The target is a PqqD family peptide modification chaperone from an Actinomycetes bacterium, possibly just one domain of the protein.

Target sequence: MNTWKADDIPAASRQAAVAGEYGRYALLNLGDLAAPPLILRDTAGQLWELIDGRRTVSELVGVVADLFGVEAEDVEGRVVEFLGELEALGLVSAA

Starting nanobody, numbered sequentially rather than by an antibody scheme: EVQLVESGGGLVQAGGSLRLSCVASGIIGDSKTMAWYRQPPGNERDWVATIGKVIESEADSVKGRFTVSRDNAKNTLYLQMNSLEPEDTATYYCWDHDYRIWGQGTLVTVSS

Co-folded model of the target and the binder:
Amino acid sequence: MNTWKADDIPAASRQAAVAGEYGRYALLNLGDLAAPPLILRDTAGQLWELIDGRRTVSELVGVVADLFGVEAEDVEGRVVEFLGELEALGLVSAA
Amino acid sequence: EVQLVESGGGLVQAGGSLRLSCVASGIIGDSKTMAWYRQPPGNERDWVATIGKVIESEADSVKGRFTVSRDNAKNTLYLQMNSLEPEDTATYYCWDHDYRIWGQGTLVTVSS
Repeated sequence: MNTWKADDIPAASRQAAVAGEYGRYALLNLGDLAAPPLILRDTAGQLWELIDGRRTVSELVGVVADLFGVEAEDVEGRVVEFLGELEALGLVSAA
Repeated sequence: EVQLVESGGGLVQAGGSLRLSCVASGIIGDSKTMAWYRQPPGNERDWVATIGKVIESEADSVKGRFTVSRDNAKNTLYLQMNSLEPEDTATYYCWDHDYRIWGQGTLVTVSS
């Protein structure tokens, strides 16, 4: 389990295949072809769009806070947990 | 050995409700991301709903009628199905993304 730090830059894993658009995504770990894809919709789909391999965790939290009209402190934990969930499935890694 | 066992399926009239359960056994660490799928007779297995610590979503066809939830103390995933329609007839499967296992399925038949 990797603990995500503010200066880390999350990105789609090299083994991740992504299909979809505009908040509706299917993510497949190519290292695990027996598994069905992870389906992201709504808020989770929006969060996925922001993981572009160019934003630090700190920047990502800031963009998410702006998106929901809240303070960064209010969403930081959830952003880090989301990254942790995807990392555990082999779909995200540090760039 | 980790196993998923679904229950709660059966025959129900259109407009009715059912609650499906998926009990996970043999789990030592946390199982974080789980899903419900369904396979209508003669068709492919379709995604129904996903639940994680942050992730929660339902397919458009069931949104507003089905609710996914979990009881971590019992290692149990639930699917509350309301306003059932004949098109909801399928075998419902539980999937654990972290342990990469399927349950055996539970049959739901919705009569008109």

The site spans the target's strand L38 to L40, the flanking loops, and a helical face bearing R78, E81, F82, E85 and L89. All structures and binding effects here are computed, not measured. Each trial is compared with the template, the best design so far. Changes are always in the binder.

Trial 1, H97V/D98S, makes predicted binding much weaker. In CDR3, H97 rests against the target's L38 and L89, while D98 only grazes A88 and L89. The variant has no reliable placement. Valine may be too short to replace the ring, though either change could be responsible.

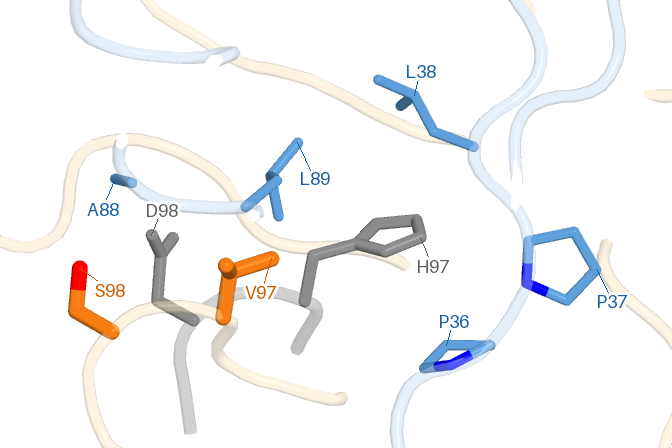
H97V/D98S near target L38, A88 and L89, with old side chains gray, new ones orange and target residues blue. Throughout, dashed lines are the polar contacts of just the one model drawn; the discussion ignores those that don't recur across predictions.

Trial 2, V54S/I55D, ranks far worse. In CDR2, V54 lies against the target's R78, E81 and F82, and I55 against L40, A44 and F82. The model no longer settles on a binding position, plausibly because polar side chains suit this largely hydrophobic patch poorly.

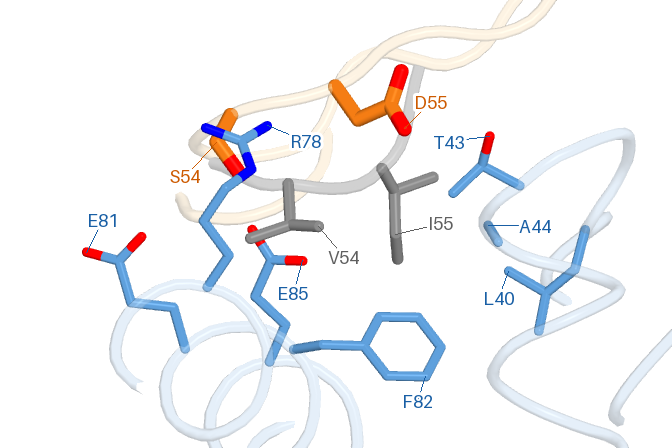
V54S/I55D laid onto the earlier pose, near target L40, A44, F82 and E85.

With trial 3, E58Y/R100K, predicted binding is improved. Position 58, in CDR2, goes from no steady contact to brushing the target's R41 and D42, and lysine keeps arginine's salt bridge from CDR3 to target D32. The binder's T50 and S57 gain hydrogen bonds to the backbone of I39 and R41, respectively. Removing an acid near D42 may help, but neither change is isolated. Both enter the template.

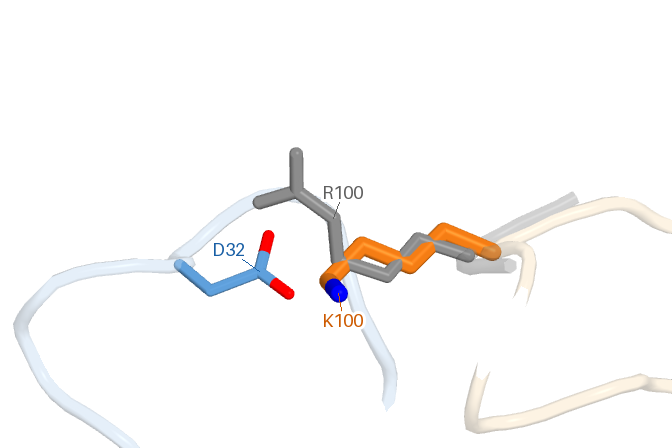
R100K beside target D32.

Trial 4, T33I/G52I, sharply reduces predicted binding. T33 in CDR1 touches the target's L89, and G52 in CDR2 sits just beside E85. No dependable complex emerges, perhaps because a branched side chain cannot fit where glycine was.

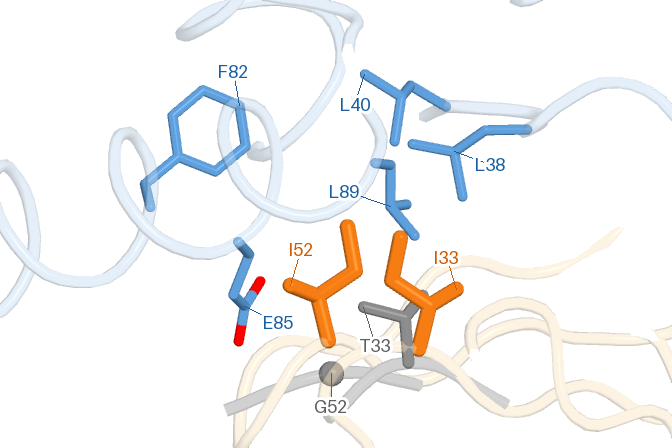
T33I/G52I laid onto the earlier pose, near target L38, E85 and L89.

In trial 5, T50A/Y58R, predicted binding is much weaker, and the nanobody's position becomes uncertain. Alanine lacks the hydroxyl with which T50 can bond to the target's I39 backbone, and arginine brings positive charge toward target R41. Either could hurt.

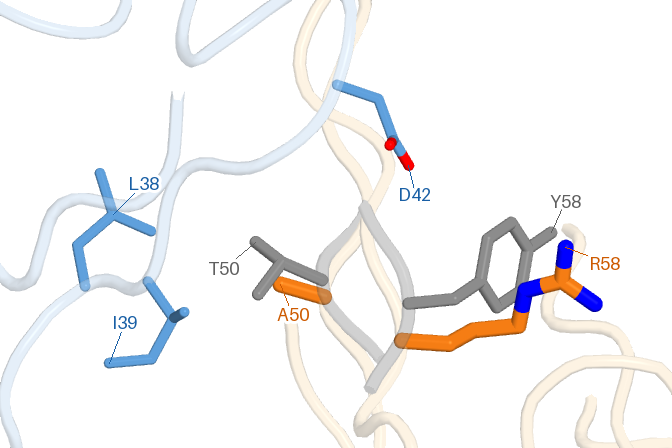
T50A/Y58R near target L38, I39 and D42.

Trial 6, S31G/K32H, ranks better, and both CDR1 changes are carried forward. Position 31 has no steady contact before or after, and histidine gives up K32's faint contacts with the target's G84, E85 and A88. The contacts do not explain the gain.

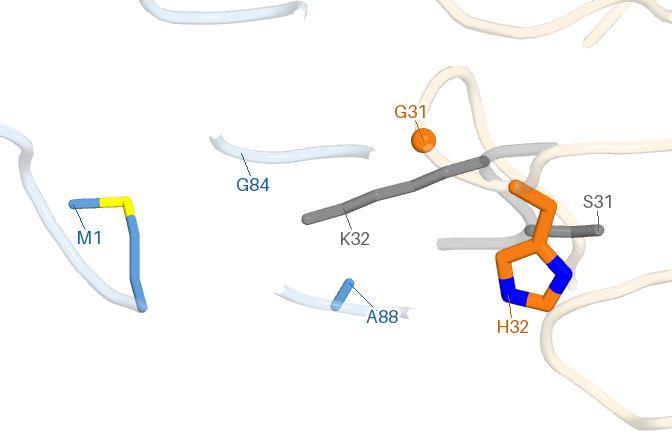
S31G/K32H near target M1, G84 and A88.

Predicted binding drops steeply in trial 7, V54H/E56G, leaving no trustworthy arrangement. E56 only skims the target's R41 and D42, whereas V54 nestles against F82 and hydrogen-bonds to E85 through its backbone. A larger, polar ring may fit badly there, or glycine may loosen CDR2.

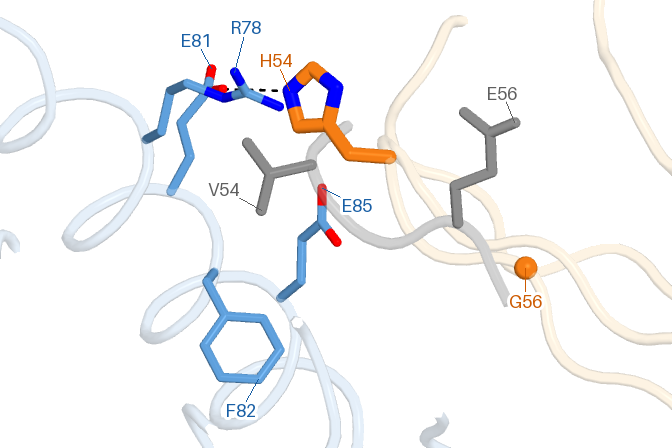
V54H/E56G near target R78, E81, F82 and E85.

Trial 8, T50I/G52R, ranks far worse, with no credible docking. It removes the T50 hydroxyl near the target's I39 and puts a long side chain at position 52. Arginine could in principle pair with target E85, but may simply lack room.

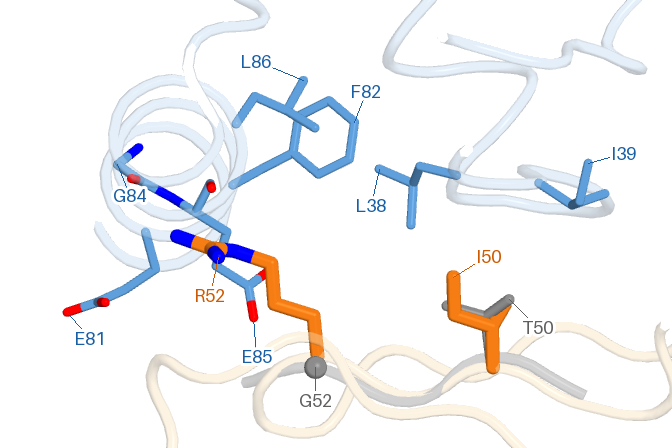
T50I/G52R laid onto the earlier pose, near target I39, F82 and E85.

Trial 9, Y58F/D98G, leaves predicted binding essentially unchanged. The template's Y58 now has a backbone hydrogen bond to target D42, while F58 merely brushes R41 and D42. Glycine loses D98's light touch on A88 and L89. These contacts appear to matter little here, and the template stays.

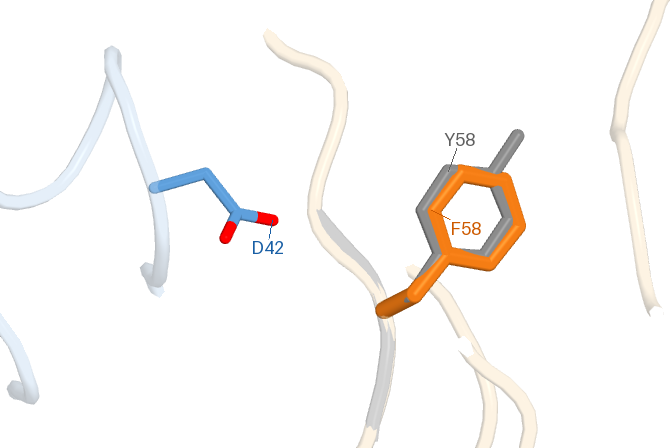
Y58F beside target D42.

Trial 10, E56H/W95Y, ranks about the same and is not kept. Histidine grazes the target's R41 and D42 as glutamate does. In CDR3, tyrosine retains tryptophan's contact with target P36 but loses A35, suggesting that a smaller aromatic ring can cover the proline adequately.

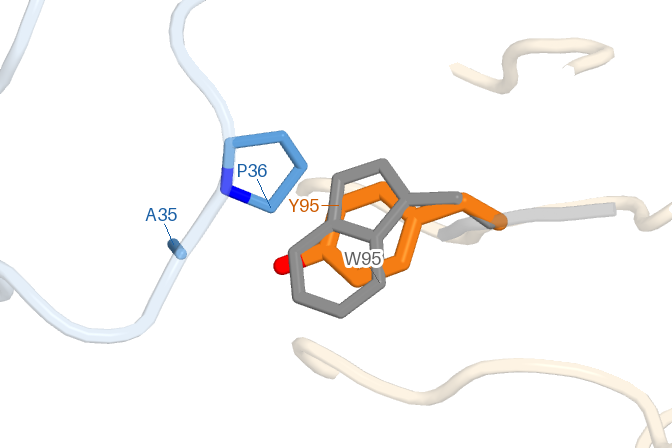
W95Y beside target A35 and P36.

Predicted binding is stronger in trial 11, Y58F/D98N, which becomes the template. F58 keeps the backbone bond to target D42, N98 still lightly touches A88 and L89, and the binder's T33 gains a hydrogen bond to E85. This variant differs from trial 9 only at position 98, so asparagine is favored over glycine. It may preserve the loop's shape while shedding aspartate's charge near an acidic helix.

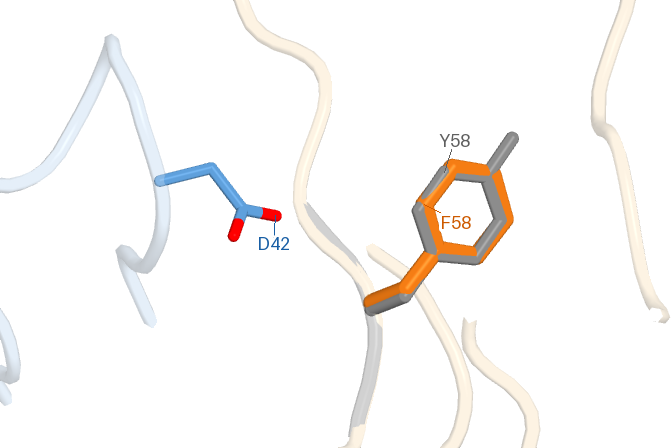
Y58F beside target D42.

Trial 12, K53A/I55L, ranks worse. In CDR2, alanine keeps a backbone bond to target E85 but forfeits K53's salt bridge with E81. Leucine retains only F82 of I55's partners L40, F82 and E85. Hydrogen bonds from the binder's T33, V54 and F58 also disappear, suggesting a broader loosening.

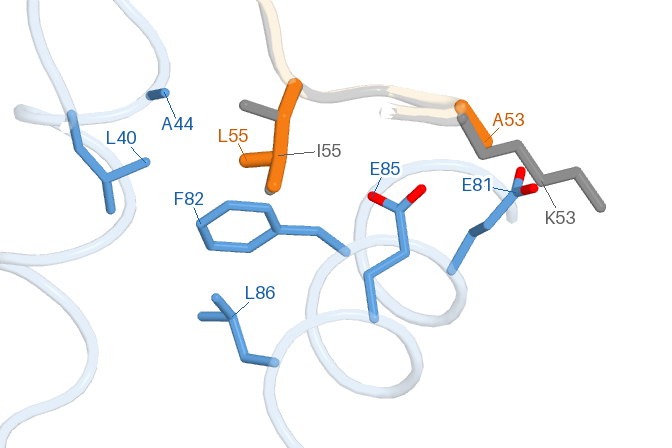
K53A/I55L near target L40, E81, F82 and E85.

For trial 13, G52V/I55L, predicted binding is greatly reduced and no placement is convincing. Leucine at 55 still allows a modelled complex in trial 12, so suspicion falls on valine beside the target's E85. Like isoleucine and arginine, it may crowd the space glycine leaves open.

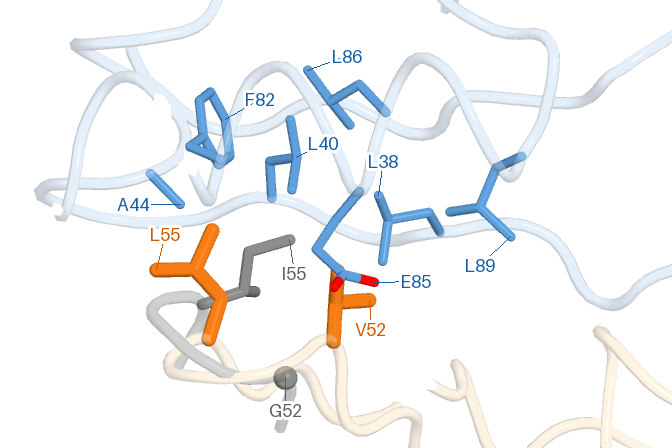
G52V/I55L near target L40, F82 and E85.

Trial 14, I55L/H97F, gives weaker predicted binding. Phenylalanine keeps histidine's contacts with the target's L38 and L89 and adds P36 and P37. However, leucine misses L40, as does the binder's S57, and the hydrogen bonds from T33 and F58 vanish. Leucine's different branching may be the cost, so phenylalanine's own effect remains unclear.

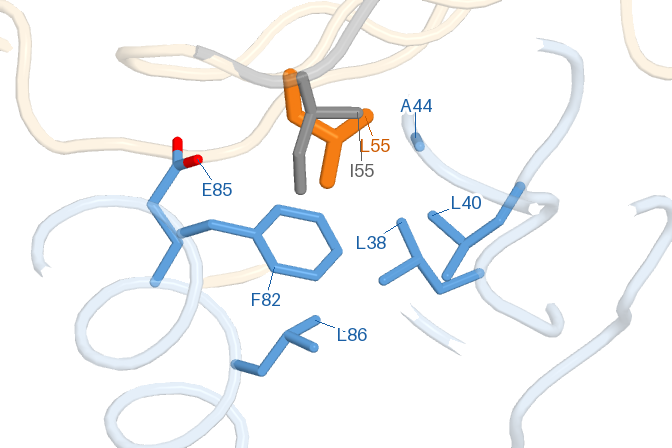
I55L near target L40, F82 and E85.

Trial 15, H97L/K100H, ranks worse. Leucine still meets the target's L38 and L89, but the mostly neutral H100 offers D32 a hydrogen bond in place of lysine's salt bridge. T33 also loses its bond to target E85. The lost charge pairing is a plausible cause.

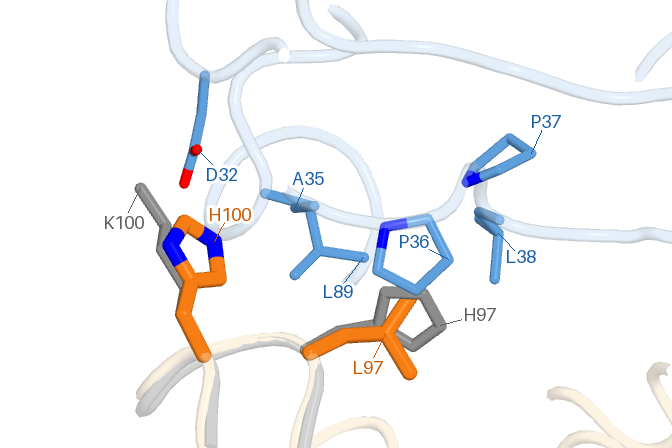
H97L/K100H near target D32, L38 and L89.

In trial 16, F58Y/N98K, predicted binding is much weaker. Tyrosine loses the backbone bond to target D42, lysine finds no steady partner, and the binder's T33 and T50 lose their bonds to E85 and I39. Since earlier templates accommodate Y58, lysine is the likelier culprit, although its contacts do not show why.

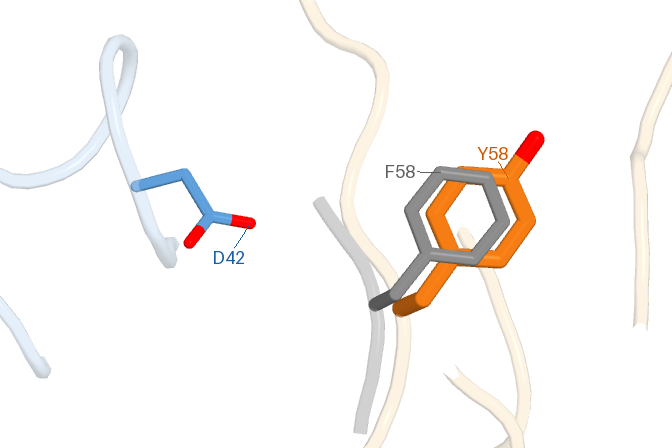
F58Y beside target D42.

Trial 17, T33Y/K100H, ranks far worse. Tyrosine keeps threonine's contacts with the target's E85 and L89 and reaches L38, but the binder's H97 loses L89 and I55 loses side-chain contact with E85. H100 again gives up the D32 salt bridge. The bulky ring may displace its neighbors, compounding that loss.

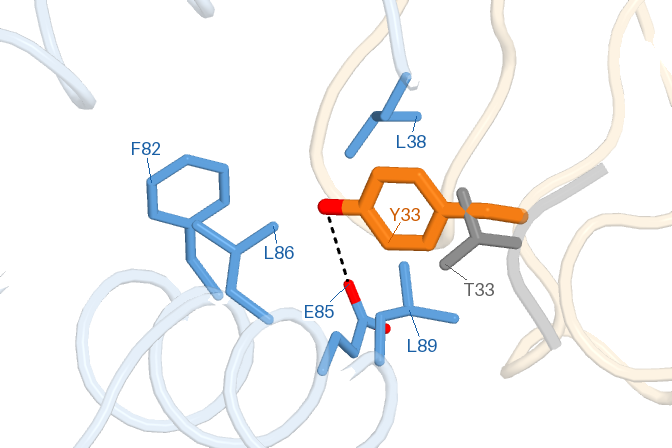
T33Y near target L38, E85 and L89.

The best design comes from trial 11 and carries S31G/K32H/E58F/D98N/R100K. It ranks far better than the start, with a confidently predicted interface.

Final sequence: EVQLVESGGGLVQAGGSLRLSCVASGIIGDGHTMAWYRQPPGNERDWVATIGKVIESFADSVKGRFTVSRDNAKNTLYLQMNSLEPEDTATYYCWDHNYKIWGQGTLVTVSS

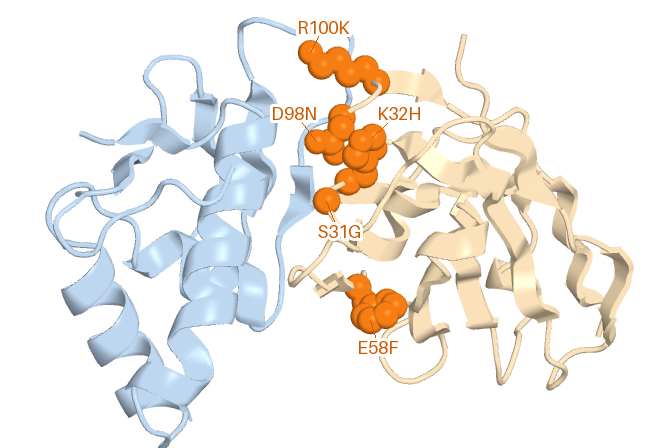
The final complex, with the target pale blue, the binder pale orange and side chains that differ from the start as orange spheres.

The predictions favor a binder that keeps its central contacts and varies their surroundings, though paired changes leave individual contributions uncertain. CDR2 carries much of the interface. It is best served by hydrophobic V54 and I55 against the target's F82, glycine at 52, and hydroxyl-bearing T50 and S57 along the backbone of I39 and R41. Compact T33 and the H97 ring cover target L89, while aromatic residues at binder positions 37, 95 and 102 surround P36, and W47 meets I39 and R41.

Charge pairing completes the modelled interface: binder K53 with E81, lysine or arginine at 100 with D32, and framework D60 and K63 with R24 and D42. At the edges, the predictions favor an aromatic residue at 58 and neutral asparagine at 98. They discourage bulk at 33 or 52, polar replacements at 54 or 55, leucine at 55, lysine at 98, and losing either the hydroxyl at 50 or the positive charges at 53 and 100.